Scientist: The target is a Phage-Barnase-EndoU-ColicinE5/D-RelE like nuclease 3 domain-containing protein from Bacillaceae.

Target sequence: MENKYGENEYIFTTTDPIGREIRLKSSTFYKHITGGDHERTEFIGEEETIKKVIEDPKYILPDDPFDSSNTRERYIDLIDLRSFNTLKVLVVIVDHGTNDYGDIVTIMAKSRLNQESIKGGAVYVRTNKTRS

Starting nanobody, numbered sequentially along the chain: QVKLEESGGGLVQAGRSLRLSCAASEHLDSFPLLGWFRQAPGKERESVAVISNVLDITSYADSVKGRFTISRDNAKKTLYLQMNSLKPEDTAVYYCAARGRTAYGWDSWGQGTQVTVSS

Modelled complex:
Amino acid sequence: MENKYGENEYIFTTTDPIGREIRLKSSTFYKHITGGDHERTEFIGEEETIKKVIEDPKYILPDDPFDSSNTRERYIDLIDLRSFNTLKVLVVIVDHGTNDYGDIVTIMAKSRLNQESIKGGAVYVRTNKTRS
Amino acid sequence: QVKLEESGGGLVQAGRSLRLSCAASEHLDSFPLLGWFRQAPGKERESVAVISNVLDITSYADSVKGRFTISRDNAKKTLYLQMNSLKPEDTAVYYCAARGRTAYGWDSWGQGTQVTVSS
């Protein structure tokens, strides 16, 4: 697999539904997620799918709502991952740190949403896709 | 930034009740998350109770579940923590907190109010 980006280049920068800027770094995607660290090859070619979950998630949850210093959030939606020809719960973990950007740190596909994960509340929930 | 100010702390006998209030400078229903945290001497700050306005749910730490109730009054711009059946281990400084719509975490905090539960 050929990485067309410099290590510090961003594959995309986009905006979540509450107006925050979220980025996916080349090294995170090619080295950490799809590459040797985790070898999650099911996400190769799914950059646009990941981008859409950031832009229009079902949920944005604090990663740990009981940790007052937590800066990570989970962007969650039910997505048809074509590499598996099935529906998966895509979980995109974003670290906001103390700066003006959120950086995607990892991505997971799960068979179902753990209902315990939403008991700590949500920052955002998609209620209706009706357009005016 | 919302200003938060706690009141209602004090010394109370074990088994008794206390209600904490948190006055806010803005209406509370505009915040996705509201909460009470506490910090005992020599310990890390911990979550006690959370309201998610987005999901319209409340949640509690296991140690206070069934004894404490979080609530809000939007007209009075006030967040409450009703603490029943108090125990010495509930002794701590209690903080109210809010998370703004565009915030990157719990971004607004009160100064804290001391609660001391005697045996």

Colleague: All structures and outcomes here are computational predictions of the interface, not measurements.

Scientist: What does L55I+I57S+S59D+G105I do?

Colleague: It gives a predicted gain and becomes the parent sequence. In CDR2, Asp59 trades serine's hydrogen bond to the target's Lys119 backbone for contact with Phe66, Lys119 and Gly120, where a negative charge may suit the lysine. Ile55 keeps most of leucine's contacts, while Ser57 lets go of Lys119. In CDR3, Ile105 reaches the target's Thr71, whereas glycine only grazed Asn70. No single mutation can take the credit.

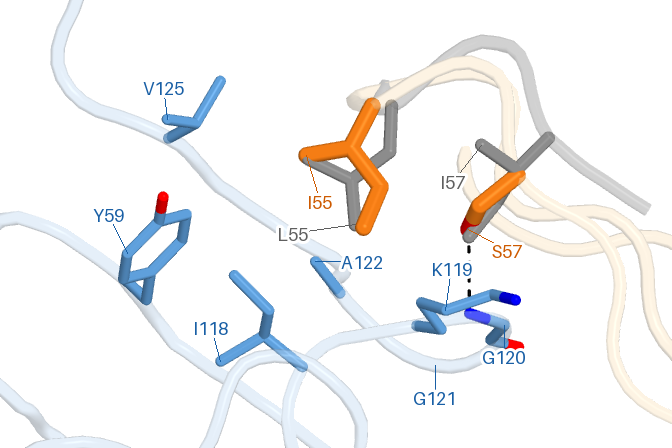
L55I and I57S near the target's Tyr59, Lys119 and Ala122, with old side chains gray, new ones orange and target residues blue. Dashes in these pictures mark polar contacts in a single prediction; a bond that most other predictions lack is treated as absent in the text.

Scientist: And I55L+D59S+T102R+I105G?

Colleague: That mutant is predicted to bind more weakly. Arg102 hydrogen-bonds to the target's backbone at Ile18 and Gly19, and Ser59 recovers its bond to Lys119. But the contacts of Asp59 with Phe66 and Ile105 with Thr71 disappear, and Leu55 shifts away from Val125. The added hydrogen bonds apparently do not compensate.

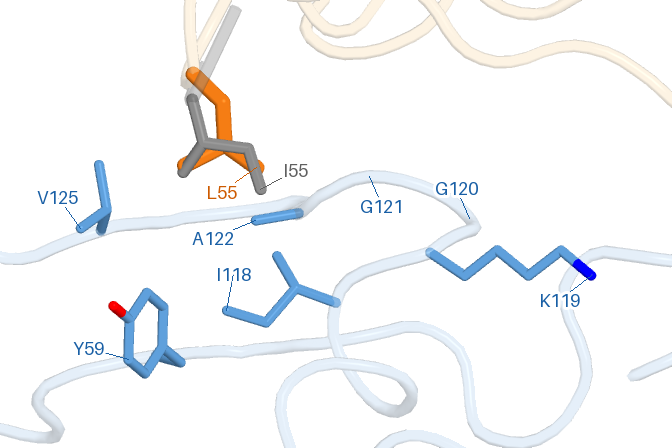
I55L beside the target's Tyr59, Ile118, Ala122 and Val125.

Scientist: How does V50T+A103K fare?

Colleague: It brings a large predicted loss, with no reliable binding pose. In the parent sequence, Val50 brushes the target's Gly120, and the backbone of Ala103 hydrogen-bonds to the target's Arg20. A lysine near that arginine could be repelled, though the more polar Thr50 may also matter.

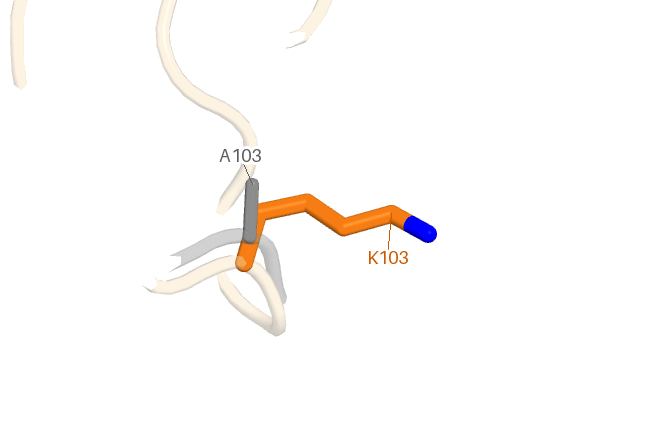
A103K, with no target residue near enough to be drawn.

Scientist: What about S52D+D59S+T102G?

Colleague: Predicted binding is much weaker, and the nanobody cannot be placed with confidence. Its Ser52 normally lies against the target's Gly121 and hydrogen-bonds to the Ala122 backbone, a close fit that may exclude a charged aspartate. The mutant also removes the side chains that meet the target's Phe66 from position 59 and Ile18 from position 102.

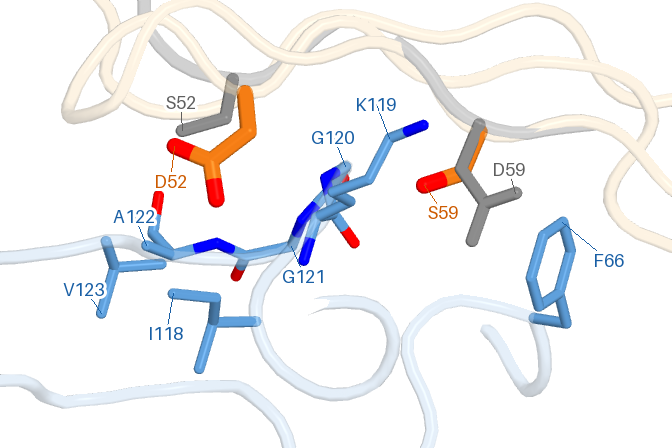
D59S and S52D overlaid on the earlier pose, near the target's Phe66, Lys119 and Ala122.

Scientist: What happens with L33E+D59F?

Colleague: There is a large predicted loss, and the pose is uncertain. Leu33 in CDR1 covers the target's Pro62, Gly121 and Val123, a nonpolar patch where burying glutamate would probably be costly. Phe59 meanwhile replaces the negative charge beside the target's Lys119 with a bulky ring.

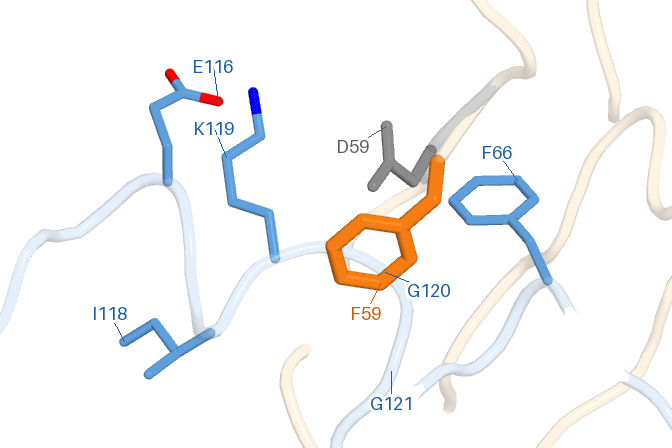
D59F overlaid on the earlier pose, near the target's Phe66, Lys119 and Gly120.

Scientist: And L33N+I51M+S52I+V54L?

Colleague: This is predicted to bind far more weakly, with no dependable pose. Asn33 makes that same patch's partner polar, and Ile52 removes the hydroxyl next to the target's Ala122 backbone. In the parent sequence, Val54 lies along the target's Ala122 through Val125, while Ile51 has no consistent contact. Their separate effects are unknown.

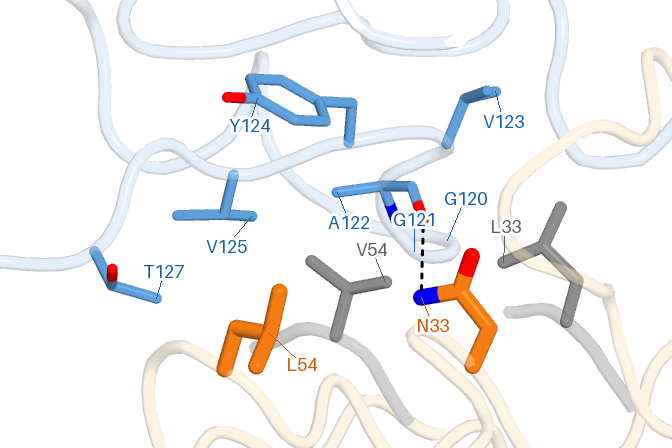
L33N and V54L near the target's Gly121, Val123, Tyr124 and Val125.

Scientist: What comes of I51V+S52W+D59L+Y104N?

Colleague: A large predicted loss, again without a settled pose. Tryptophan is plausibly too big for the space Ser52 fills against the target's Gly121. Leu59 also removes the charge near Lys119, and Asn104 takes away the ring touching the target's His96.

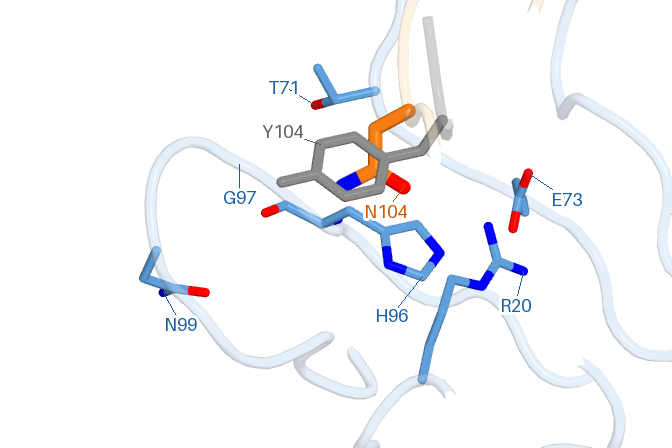
Y104N overlaid on the earlier pose, near the target's Arg20, Thr71 and His96.

Scientist: How about S57Y+D59S+R99Y?

Colleague: The mutant is predicted to bind more weakly. Tyr99 touches the target's Pro62 and Val123, but offers Glu73 only a hydrogen bond where arginine made a salt bridge. Tyr57 reaches the target's Lys119 as Ser59 loses it, and the nanobody's Ala103 no longer bonds to Arg20. The missing charge pair may contribute, even though Arg99 also sits near the like-charged Arg20.

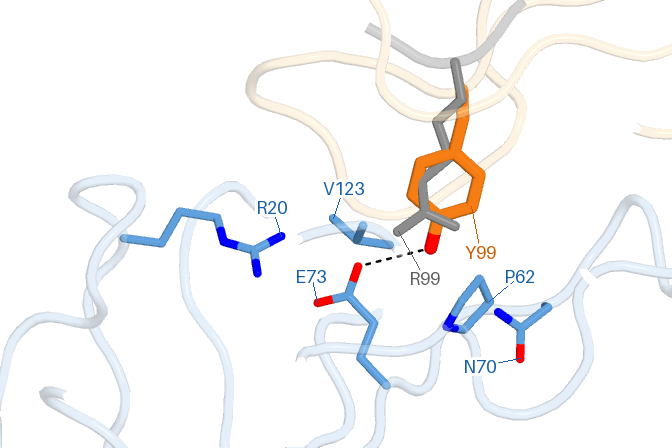
R99Y among the target's Arg20, Pro62, Glu73 and Val123.

Scientist: And L33S+S52N+S57N+Y104W?

Colleague: The predicted loss is large, and no convincing pose emerges. Ser33 offers little nonpolar surface to the target's Pro62 and Val123, and Asn52 may crowd Gly121. Effects of enlarging Ser57, which only skims Gly121, or Tyr104, beside the target's His96, cannot be separated out.

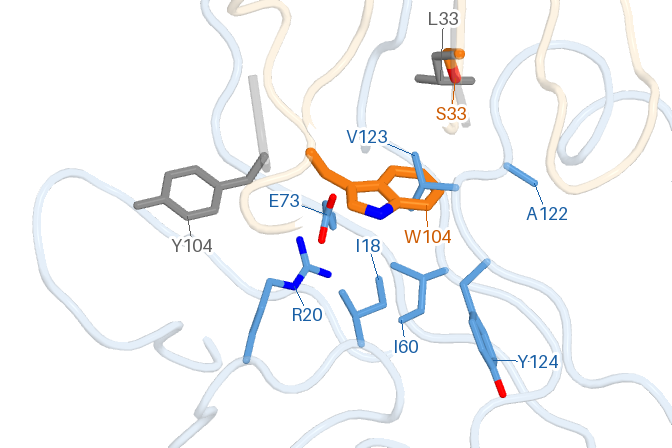
Y104W and L33S overlaid on the earlier pose, near the target's Arg20, Glu73 and Val123.

Scientist: What does L33I+V54L+W106Y give?

Colleague: It is predicted to bind more tightly and becomes the parent sequence. Ile33 keeps leucine's contacts and adds the target's Ala122, perhaps because its branched shape fits better. Leu54 gives up Ala122 but holds Val123, Tyr124 and Val125, and Tyr106 meets Ser68 as tryptophan did. The nanobody's Ser57 also gains a hydrogen bond to the Lys119 backbone. So V54L, seen earlier in a losing mutant, is acceptable in this combination.

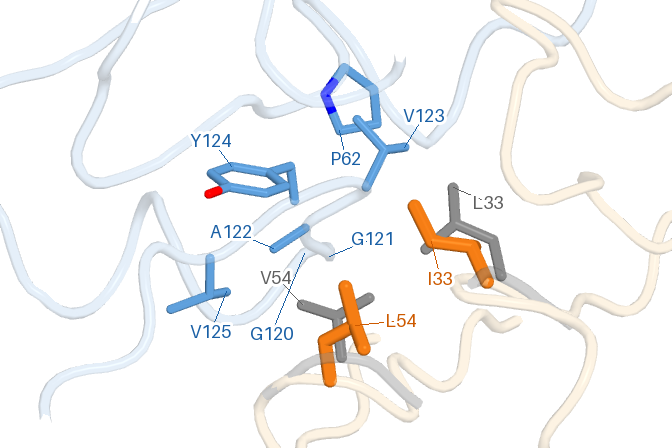
L33I and V54L against the target's Pro62 and Gly121 through Val125.

Scientist: What about N53T+Y104P?

Colleague: The result is a predicted gain, so both mutations join the parent sequence. Position 53 has no lasting target contact before or after. Pro104 retains tyrosine's contacts with the target's Thr71 and His96 but loses its bond to the Gly97 backbone. Nearby, the backbone of the nanobody's Thr102 gains a hydrogen bond to Arg20, while Ile33 slips off Val123. Proline may stiffen CDR3 in a useful shape, but the contacts alone do not explain the gain.

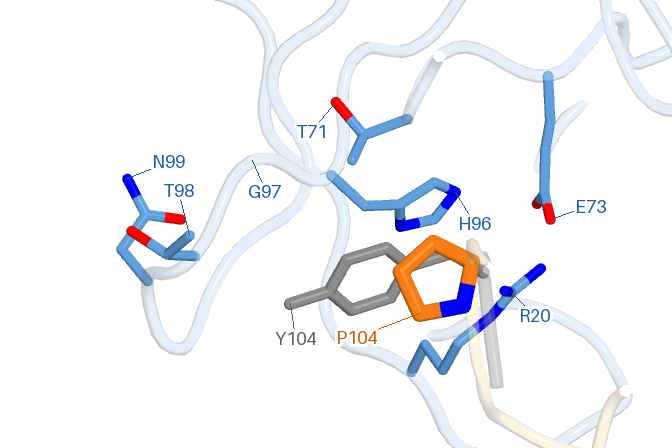
Y104P near the target's Thr71, His96 and Gly97.

Scientist: And V50F+S57F+T58M+Y106K?

Colleague: That is predicted to bind much more weakly. Phe50 adds the target's Pro65 to valine's contacts, but Phe57 loses the hydrogen bond to Lys119, and neither Met58 nor Lys106 holds the target. Ile33 also leaves the target's Pro62 and Ala122, and Leu54 leaves Val125. The extra bulk may disturb the fit more than new CDR3 contacts can repay.

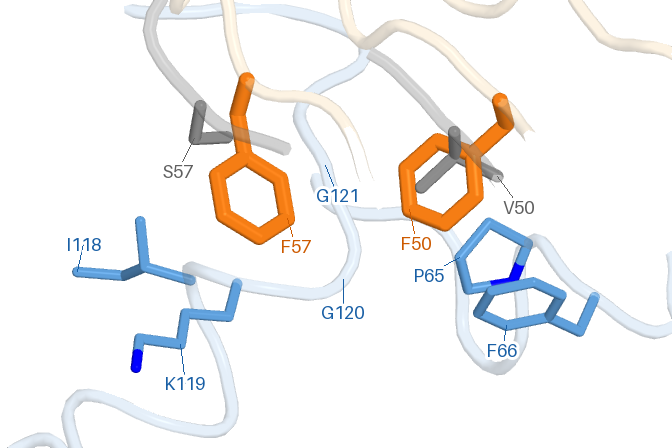
V50F and S57F near the target's Pro65, Phe66 and Lys119.

Scientist: How does I33L+I55W do?

Colleague: It shows a predicted loss. Trp55 spreads beyond isoleucine's contacts onto the target's Tyr59, Leu61 and Val125. Yet Leu33 loses Ala122, and the nanobody's Ser57 and Val50 part from Lys119 and Gly120. The large ring may displace its neighbors, so touching more residues need not help.

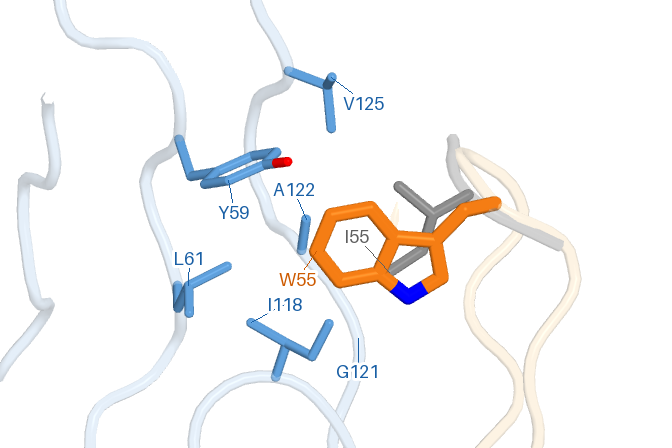
I55W among the target's Tyr59, Leu61, Ile118 and Val125.

Scientist: What about I33V+S57A?

Colleague: Predicted binding weakens. Val33 keeps the target's Gly121 but no longer reaches Pro62 or Ala122. Ala57 still touches Lys119, without a hydroxyl to bond to its backbone. Each mutation trims a side chain and loses an interaction, so both may contribute.

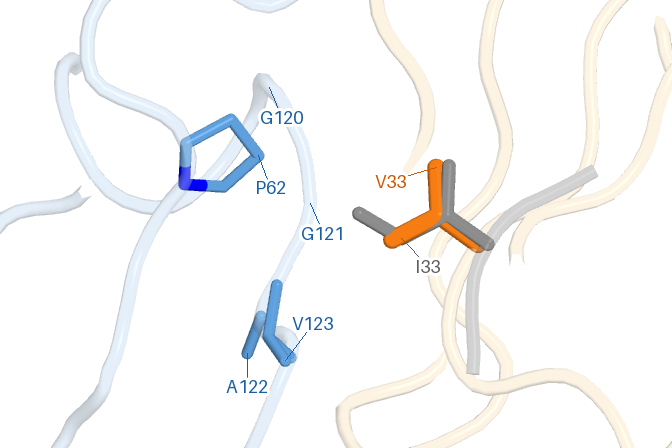
I33V near the target's Pro62, Gly121 and Ala122.

Scientist: And D59S+Y106W?

Colleague: This pair gives a predicted loss. Ser59 keeps the target's Phe66 but loses Lys119, consistent with aspartate's charge being useful there. Trp106 meets the target's Ser68 as tyrosine did, but the framework's Trp109 loses that contact. Extra contacts elsewhere in CDR3 seem not to offset this.

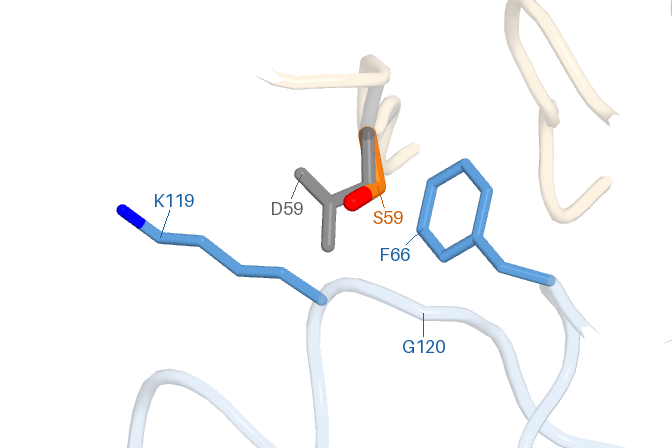
D59S beside the target's Phe66, Lys119 and Gly120.

Scientist: What is the effect of I33L+R101L+I105G+Y106W?

Colleague: A large predicted loss. Leu33 again misses the target's Ala122, Gly105 gives up Thr71, and the nanobody's Thr102 loses its backbone bond to Arg20. Position 101 makes only glancing contact either way. Trp106 adds a hydrogen bond to the target's Pro65 backbone, but glycine may leave CDR3 too flexible and poorly seated to benefit.

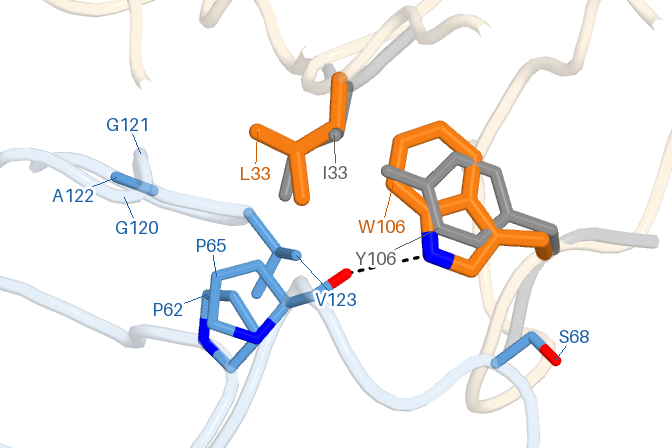
I33L and Y106W near the target's Pro62, Pro65, Ser68 and Ala122.

Scientist: How about P32N+R101I+T102D?

Colleague: It is predicted to bind far more weakly, and its placement is unreliable. In the parent sequence, Pro32 rests on the target's Val123, Arg101 grazes Ile18 and Val123, and Thr102 lies against Arg20. Aspartate might seem a natural partner for that arginine, but the existing hydrogen bond comes from the nanobody's backbone. Changes in loop shape could outweigh any attraction.

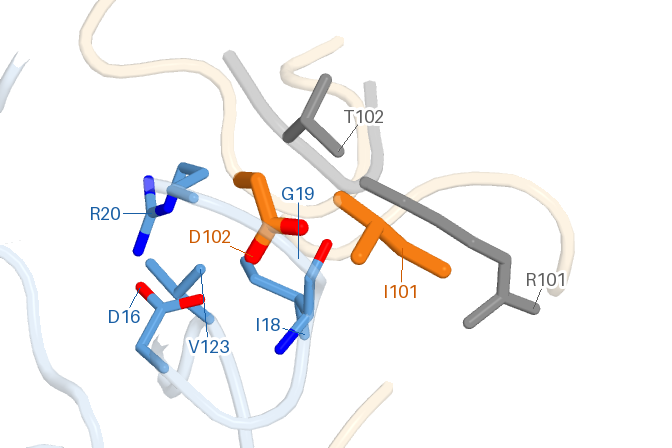
T102D and R101I overlaid on the earlier pose, near the target's Asp16, Ile18 and Arg20.

Scientist: And D59K+Y106I?

Colleague: That mutant is predicted to bind more weakly. Lys59 touches the target's Phe66 and Gly120 but loses Lys119, as like charges might. Ile106 scarcely reaches Ser68, which the aromatic ring covered, and the nanobody's Ile33 loses Pro62 and Ala122.

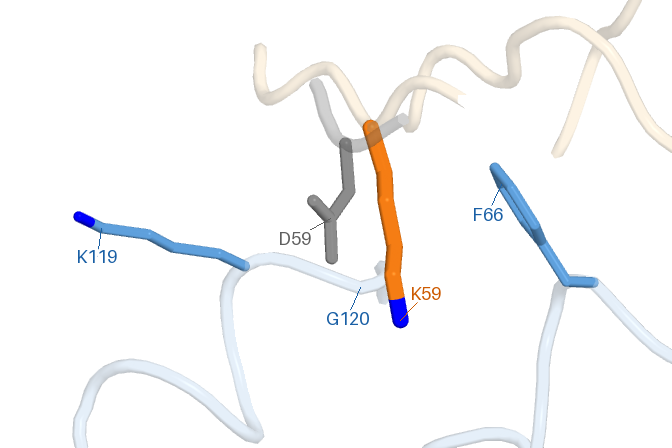
D59K beside the target's Phe66, Lys119 and Gly120.

Scientist: Which design is best overall?

Colleague: The parent sequence carrying L33I+N53T+V54L+L55I+I57S+S59D+Y104P+G105I+W106Y. It is predicted to bind much more tightly than the starting nanobody, with moderate confidence in the modelled interface.

Its sequence is: QVKLEESGGGLVQAGRSLRLSCAASEHLDSFPILGWFRQAPGKERESVAVISTLIDSTDYADSVKGRFTISRDNAKKTLYLQMNSLKPEDTAVYYCAARGRTAPIYDSWGQGTQVTVSS

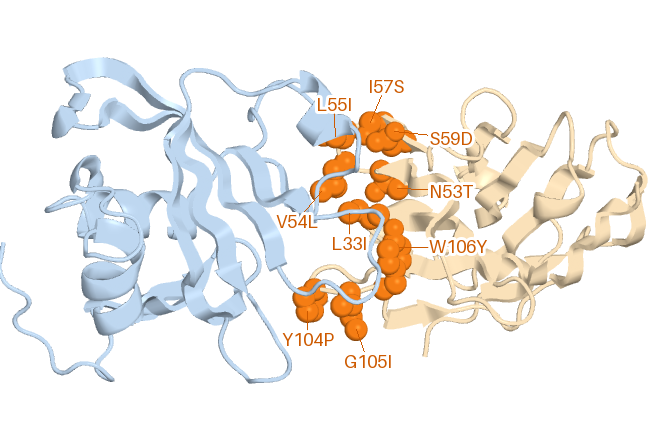
The whole final complex, with the target pale blue, the nanobody pale orange and side chains that differ from the start as orange spheres.

Scientist: What does this target want from a binder?

Colleague: The predictions favor a close fit along the target's Ile118 through Val125. Nonpolar Pro32, Ile33, Val50, Leu54 and Ile55 cover that stretch, with Ile33 also reaching Pro62. Small serines at 52 and 57 hydrogen-bond to its backbone, and Asp59 sits by the target's Lys119 and Phe66.

In CDR3, they favor Arg99 paired with the target's Glu73, Thr102 bonding through its backbone to Arg20, and Pro104 and Ile105 against Thr71. Tyr106 joins the framework's Phe37 and Trp109 around the target's Ser68.

They disfavor polar or shorter residues at 33, anything larger than serine at 52, large rings at 50, 55 or 57, replacing Asp59, glycine at 105 and nonaromatic residues at 106. Since every mutant combines mutations, these preferences are inferred from patterns across them.